Side-chain swaps in a minibinder against LgrE

The site on linear gramicidin dehydrogenase LgrE from Pseudomonas fluorescens poses a mixed chemical problem. A partner must satisfy the polar backbone of a β-strand while covering the hydrophobic side chains around it and accommodating nearby charges.

Target sequence: MVTRDGLIDYLLAHYARWCVPPFALFGHSLGGRIAFEFQWVLEQTRGLKAVRLFVSGCLEPERFAEAMRIRERDLSDSTLLRVLAGLGGTPPELMANPALMDAALPMIRADFQLAINLSKSAVTPVSVPIDLLLGSQDKVTSLFEDYPGWTRHTSRGCQVSVIEGDHFFIRSQAISVARLVGQKLQEFALNEG

Starting 63-residue minibinder: MSELIYDPAEKGDKDASSPAVFVIAVRVEGIIFIIPVPFAKSEYEDGKKFVKTLIKVIDEMNK

Here is the predicted structure of the unmutated complex.
């Protein structure tokens, strides 16, 4: 399923029942854009608000849309391979095995098509705090552009944390990310208690 | 107390008619933590590993 409406219908049908306050959302990269969209839909259709929306390694919605306009022009195998190589996070065994790469490319293309389709939706701010996590060496995101950009997409404020690593810091710094998330959730529990 | 609430792989939900995205729901500190996971197999496994790490770290922080 690569359409926005299909994704949203699926998330609501299968996962909205778990969005019982208090709840939080977390997404990394494309998952961050999905989590933002899902929070927006939850509050517009169900009146449900996450206590925190964690967005990790993701362009703010306007820069996301610009990047996807460029990507939409060419989803060929050779272009996707160049993009993946530039990101630096593709497992070496996948890059070294043409059969595995050939099997993976259709799914990777589908993810980009979903990103393109999400990027075409009108974007209005969510009403929940955003915790933005950015990689210090991530070539996709920019602290100076994406922190202000994400701040414009919430009415409840945006906090940023910079994590050591490239675009795949969620993999290389998983413990640090988990500790940060845990601390933010503990802060919420103490303040509400 | 942290616990995994829903994992489509553990409930037998598979790729046949599912959309490109799985969502993993986890209860952490009385909060239900939901991670949207893109359909690519490598990203699904990264999401599962992160959730397991989150549960472990939160449990250690509560000692």
């Amino acid at each position: 399923m690569v359409t926005r409406d299909g994704l949203i219908d699926y998330l609501l049908a299968h996962y909205a029942r778990w969005c019982v306050p208090p709840f939080a959302l977390f997404g990394h990269s494309l998952g961050g854009r999905i989590a933002f969209e899902f929070q927006w839909v939850l509050e517009q259709t169900r009146g449900l608000k996450a206590v925190r929306l964690f967005v990790s390694g993701c362009l703010e919605p306007e820069r996301f849309a610009e990047a996807m306009r460029i990507r939409e022009r060419d989803l060929s195998d050779s272009t996707l391979l160049r993009v993946l190589a530039g990101l630096g996070g593709t497992p070496p065994e996948l890059m070294a095995n043409p059969a595995l790469m050939d099997a993976a490319l259709p799914m990777i293309r589908a993810d980009f098509q979903l990103a393109i389709n999400l990027s075409k939706s009108a974007v209005t701010p969510v009403s929940v705090p955003i915790d933005l996590l950015l990689g210090s060496q991530d070539k996709v995101t920019s602290l100076f552009e994406d922190y202000p950009g994400w701040t414009r997409h919430t009415s409840r404020g945006c906090q940023v944390s910079v994590i050591e690593g490239d675009h795949f810091f969620i993999r290389s710094q998983a413990i640090s990310v988990a500790r940060l998330v845990g601390q933010k959730l503990q802060e919420f529990a103490l303040n509400e208690g | 107390m942290s616990e995994l609430i829903y994992d489509p792989a553990e409930k037998g939900d598979k790729d046949a008619s599912s959309p490109a995205v799985f969502v993993i729901a986890v209860r952490v500190e009385g909060i239900i933590f939901i991670i949207p996971v893109p359909f690519a197999k490598s990203e699904y496994e990264d999401g599962k590993k992160f959730v397991k790490t989150l549960i472990k770290v939160i449990d250690e922080m509560n000692k």

Structures and outcomes alike are computed rather than measured, with each effect derived by comparing modelled interfaces. Every swap changes a binder residue in the template, meaning the best design so far.

Design 1. Ile32Val + Leu54Phe alters the binder's third strand and its helix. Ile32 makes backbone hydrogen bonds with target Pro22 and Ala24, while Leu54 touches target Ala178 and Val181. Predicted binding is about the same, and the template stays. Val32 loses the Pro22 bond but meets target Trp18, and Phe54 keeps leucine's partners, suggesting room for a larger hydrophobe.

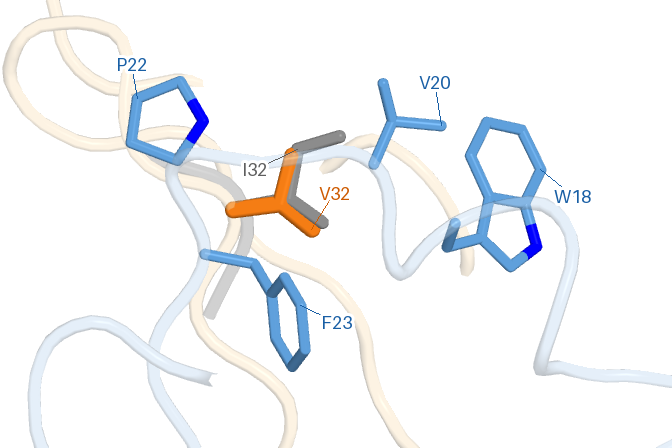
Ile32Val beside target Trp18, Val20, Pro22 and Phe23, with the old side chain gray, the new one orange and target residues blue. Dashes in these pictures mark polar contacts in a single prediction; some don't hold up in repeat predictions, and the text doesn't count them.

Design 2. Ala20Ser + Val21Ala changes a loop where Ala20 grazes target Met1 and Val21 rests on target Leu7. No predicted gain or loss emerges. Both new residues make only glancing contacts, so the valine's packing may contribute little.

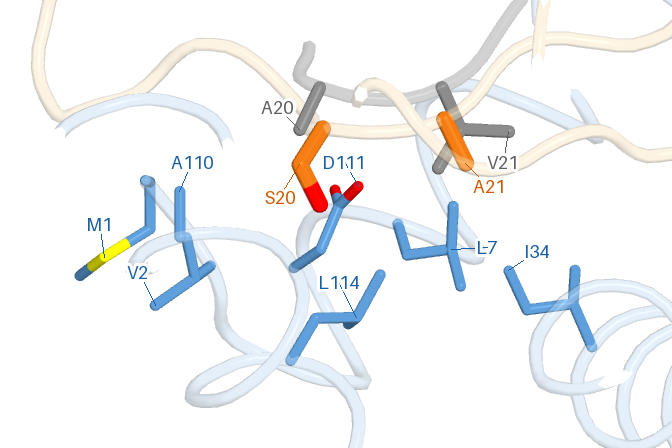
Ala20Ser + Val21Ala with target residues including Met1, Leu7 and Asp111.

Design 3. Phe50Val + Leu54Arg replaces helix residues that contact target Phe26, Ile170 and Val177, and target Ala178 and Val181, respectively. The predicted loss is large. The binder cannot be placed reliably, leaving its contacts unknown. Removing a ring and putting a charge against a hydrophobic surface are both plausible causes.

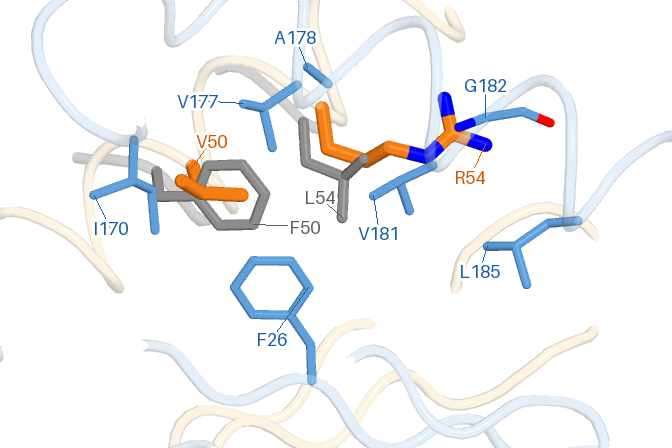
Phe50Val + Leu54Arg with target residues including Phe26, Ile170, Ala178 and Val181.

Design 4. Val28Pro + Phe50Val removes the same ring and changes a second-strand residue touching target Leu185. The design is predicted to bind more weakly, again without a dependable bound structure. Proline may distort the strand, or valine may underfill the ring's space.

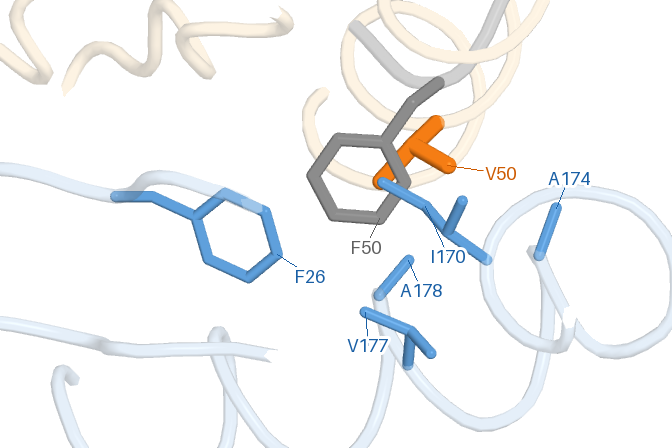
Phe50Val among target Phe26, Ile170, Ala174, Val177 and Ala178.

Design 5. Tyr6Met + Glu43Ser replaces a first-strand ring lying against target Tyr15 and Trp18, and a helix carboxylate near target Asp111. Predicted binding hardly moves. Met6 keeps both aromatic partners, and Ser43 makes no lasting contact. The like-charge repulsion appears to have been minor.

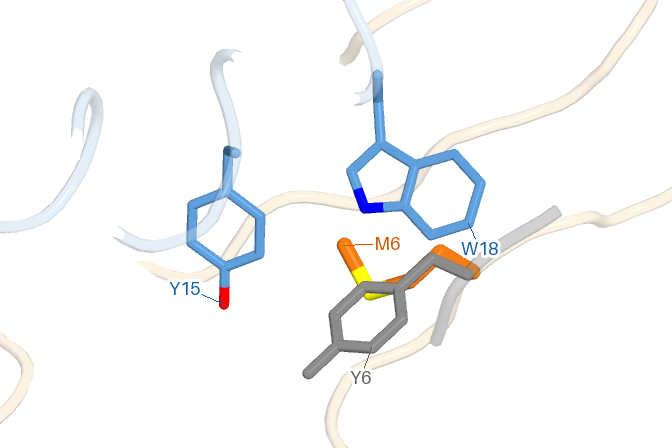
Tyr6Met beside target Tyr15 and Trp18.

Design 6. In Val23Thr + Gly30Gln, the second-strand valine touches target Tyr15 and the loop glycine brushes target Pro22. The prediction is level with the template. Thr23 adds target Leu11 and a backbone hydrogen bond to Tyr15, while Gln30 remains peripheral. The cost of desolvating a hydroxyl may offset the additions.

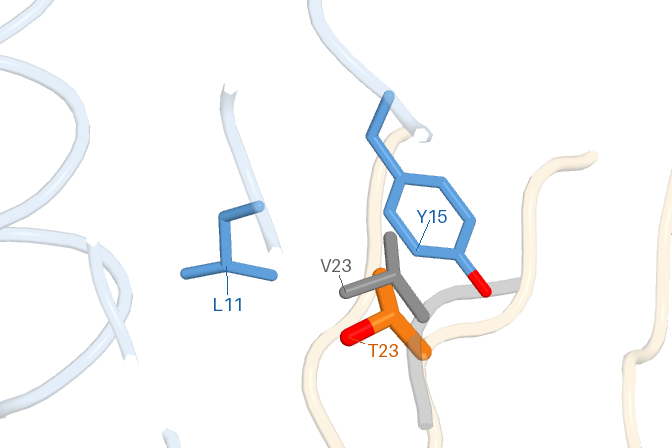
Val23Thr beside target Leu11 and Tyr15.

Design 7. Val23Thr + Lys41Tyr repeats the swap beside target Tyr15 and replaces a helix lysine that skims target Met107. Predicted binding is essentially unchanged. Thr23 behaves as before and Tyr41 reaches target Pro91, so extra contacts need not bring a gain.

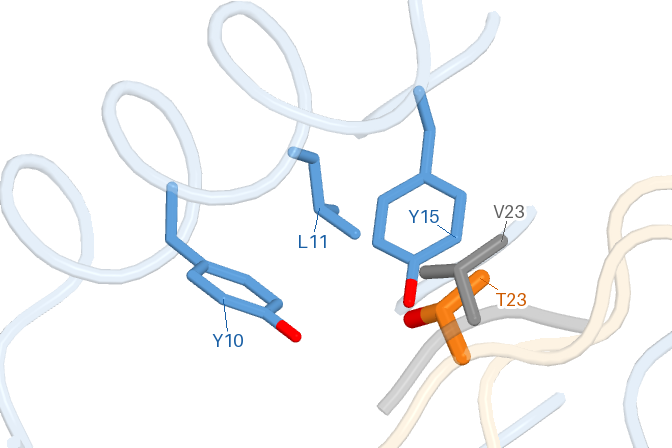
Val23Thr with target Tyr10, Leu11 and Tyr15.

Design 8. Pro19Glu + Ala20Asp changes loop residues that touch target Met1, the alanine only faintly. The design is predicted to bind about as tightly as the template. Glu19 only grazes Met1, and Asp20 lies against target Tyr10. The loop is probably exposed enough to accommodate charges.

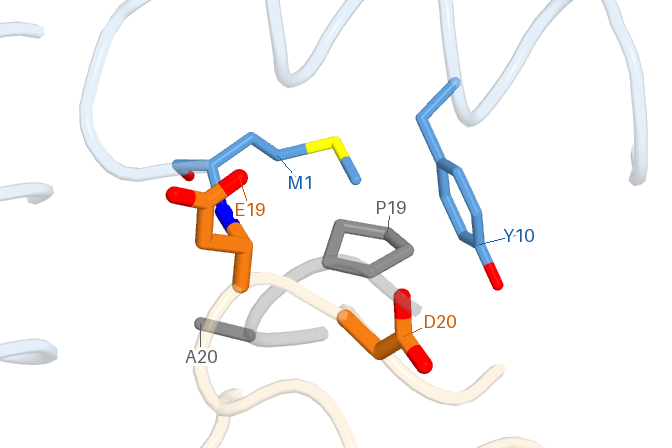
Pro19Glu + Ala20Asp near target Met1 and Tyr10.

Design 9. Ala25Leu + Pro36Ile affects the second strand, where Ala25 meets target Trp18, and the third, where Pro36 meets target Ile34 and Ala35. The design is predicted to bind more tightly and becomes the template. Binder Leu25 stays against Trp18, while Ile36 adds target Phe38 and a backbone hydrogen bond with target Phe26. Supplying the amide hydrogen that proline lacks likely helps by extending the strand pairing, though neither swap is tested alone.

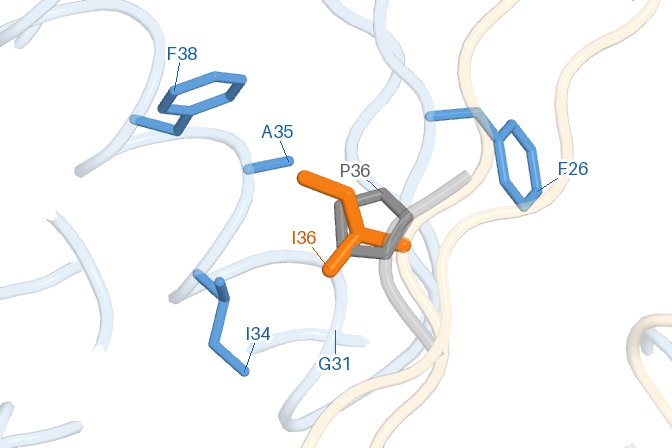
Pro36Ile among target Phe26, Gly31, Ile34, Ala35 and Phe38.

Design 10. Ile36Ser + Leu54Pro replaces the isoleucine paired with target Phe26 and the leucine facing target Ala178. A large predicted loss follows, with no trustworthy binding arrangement. Serine offers little hydrophobic surface and proline can break a helix, so either could be responsible.

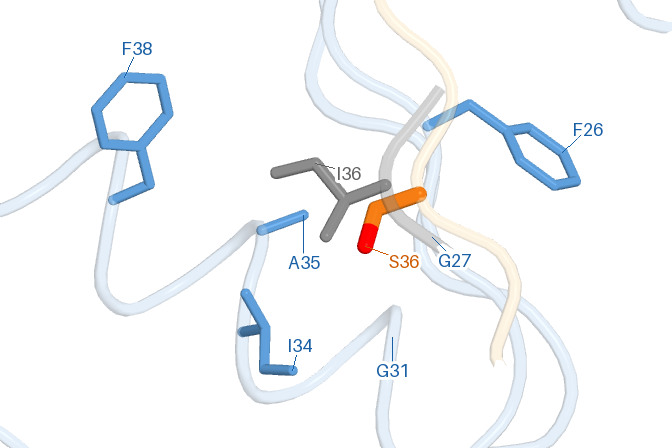
Ile36Ser with target residues including Phe26, Ile34, Ala35 and Phe38.

Design 11. In Tyr6Phe + Ala40Leu, the tyrosine touches target Tyr15 and the loop alanine's backbone hydrogen-bonds to target Asp111. Predicted binding stays level. Phe6 retains Tyr15, while Leu40 trades the bond for contact with target Met107 and Ile108, perhaps an even exchange.

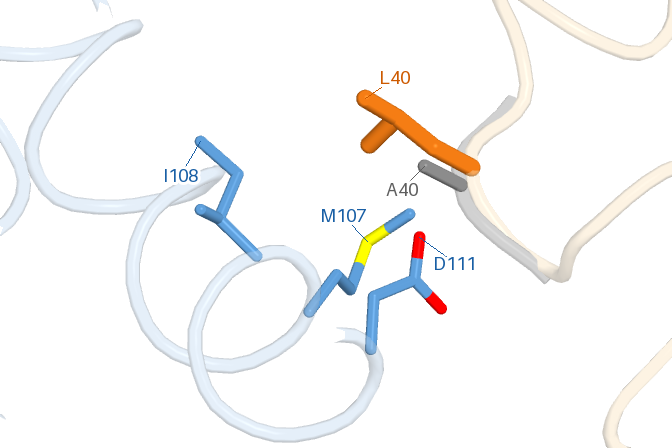
Ala40Leu beside target Met107, Ile108 and Asp111.

Design 12. Ile31Met + Phe50Met changes a third-strand residue touching target Pro22, Phe23, Leu185 and Phe188, and the ring touching target Phe26, Ile170, Val177 and Ala178. The result is a predicted loss. Met31 keeps its partners and adds target Val51, Met50 loses Ala178, and binder Ile34 loses target Cys19 and Phe23. Flexible methionines may fill these spaces less well than the stiffer originals.

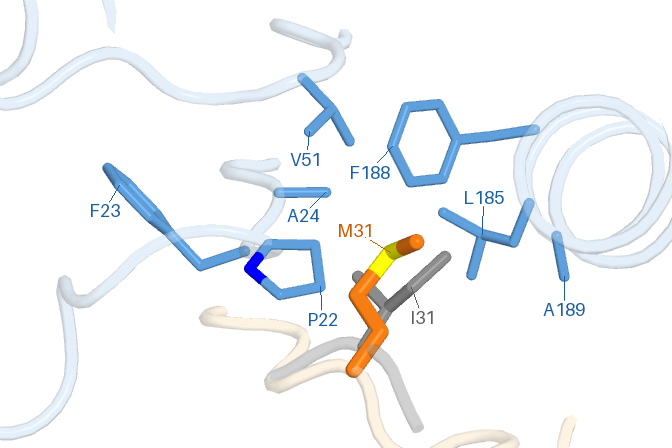
Ile31Met with target residues including Pro22, Phe23, Val51, Leu185 and Phe188.

Design 13. Asp13Glu + Ile34Leu + Ile35Val changes a loop residue without steady contacts and the middle of the third strand. There, binder Ile34 touches target Trp18, Cys19, Phe23 and Leu25, and binder Ile35 touches target Phe26. A predicted gain makes this the template. Glu13 brushes target Tyr10 and Tyr15, Leu34 loses Trp18 but keeps its backbone bonds, and Val35 retains Phe26. The binder helix gains contacts with target Ala178, Val181 and Gly182, so the swaps together may seat it better.

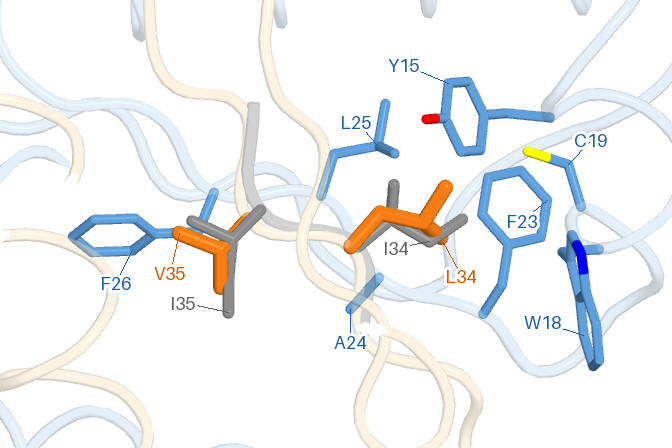
Ile34Leu + Ile35Val with target residues including Trp18, Cys19, Phe23, Leu25 and Phe26.

Design 14. In Val21Pro + Phe33Leu, the loop valine touches target Leu7, Tyr10 and Leu11, and the third-strand ring touches target Ala24, Phe26, Phe54, Val181 and Leu185. This design is predicted to bind more tightly and is carried forward. Pro21 loses Leu11, and Leu33 touches only target Ala24 and Leu25, which does not explain the gain. Changes elsewhere may contribute: binder Pro19 reaches target Met107, and binder Glu29 hydrogen-bonds to target Gln186.

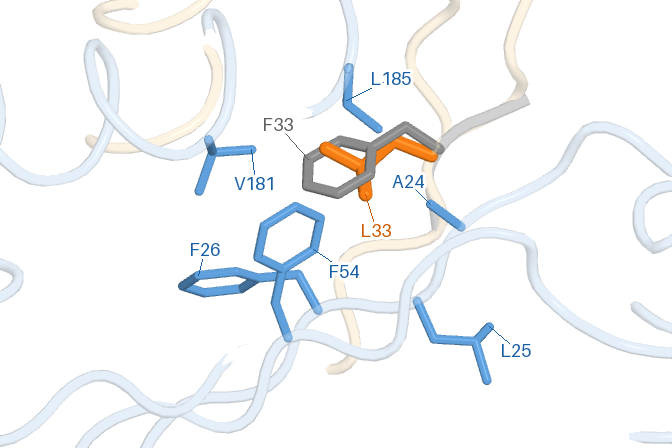
Phe33Leu among target Ala24, Leu25, Phe26, Phe54, Val181 and Leu185.

Design 15. Pro19Lys + Glu43Ser replaces a proline now against target Met107 and Ala110, and a glutamate grazing target Asp111. Predicted binding is much the same. Lys19 contacts target Met1 instead, and Ser43 remains marginal, suggesting that both positions are permissive.

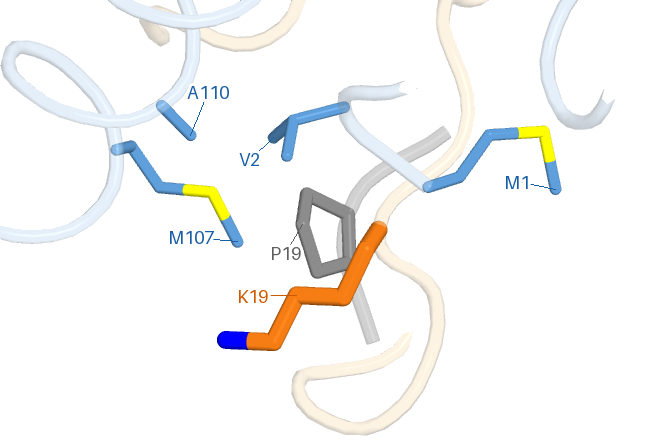
Pro19Lys near target Met1, Val2, Met107 and Ala110.

Design 16. Pro19Lys + Ile32Glu + Ile58Val changes that proline, the strand residue bonded to target Pro22 and Ala24, and a helix residue touching target Gly182. The prediction shows no clear difference. Lys19 and Val58 make only light contacts, while Glu32 keeps the bonds and meets target Phe23. Position 32 probably contributes mainly through its backbone.

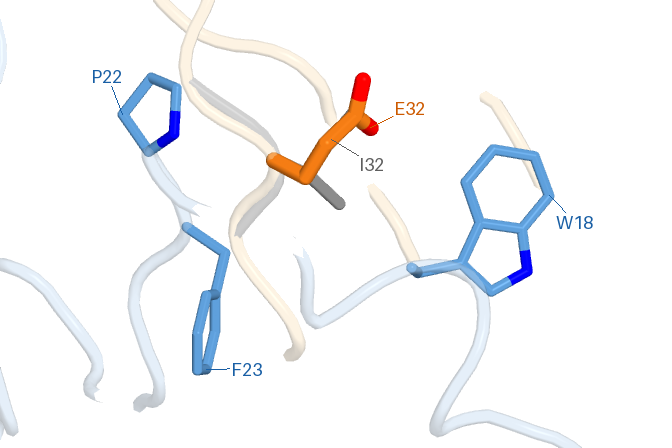
Ile32Glu beside target Trp18, Pro22 and Phe23.

Design 17. Ala16Pro + Pro38Ile changes loop residues, the first skimming target Met107 and the second resting on target Leu30. The design is predicted to bind more weakly. Pro16 has no stable contact, Ile38 keeps Leu30, and binder Val35 loses target Phe26. Altered loop geometry may shift the paired strand.

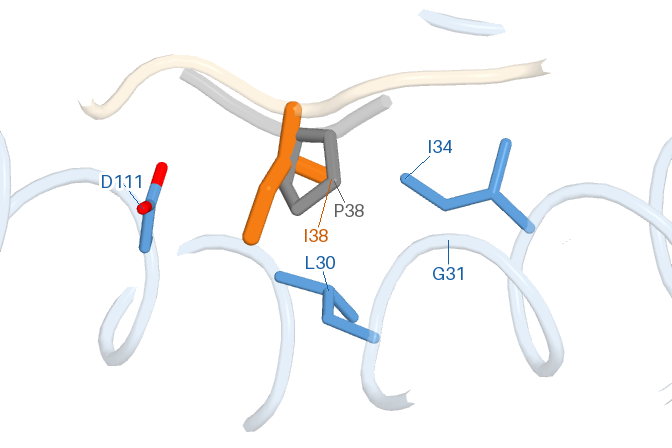
Pro38Ile among target Leu30, Gly31, Ile34 and Asp111.

The best overall is design 14, which carries Asp13Glu + Val21Pro + Ala25Leu + Phe33Leu + Ile34Leu + Ile35Val + Pro36Ile. It is predicted to bind far more tightly than the start, and its interface is modelled with confidence.

Final sequence: MSELIYDPAEKGEKDASSPAPFVILVRVEGIILLVIVPFAKSEYEDGKKFVKTLIKVIDEMNK

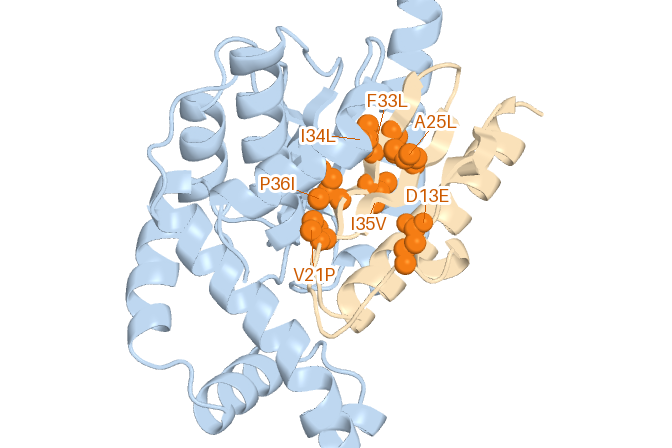
The final complex, with the target pale blue, the binder pale orange and side chains that differ from the start as orange spheres.

The predictions favor a binder strand whose backbone at positions 32, 34 and 36 pairs with target Pro22, Ala24 and Phe26. They favor aliphatic side chains along it (Ile31, Leu33, Leu34, Val35 and Ile36), with binder Leu25 against target Trp18. On the binder helix, they favor phenylalanine at 50 and a bulky hydrophobe at 54, facing the target surface around Phe26, Ile170 and Ala178. Binder positions 19, 20, 32 and 43 tolerate polar or charged residues. The changes to avoid, each seen only alongside another swap, are losing the ring at 50, arginine or proline at 54 and serine at 36, with caution also due for Val28Pro, Ile31Met and Ala16Pro + Pro38Ile.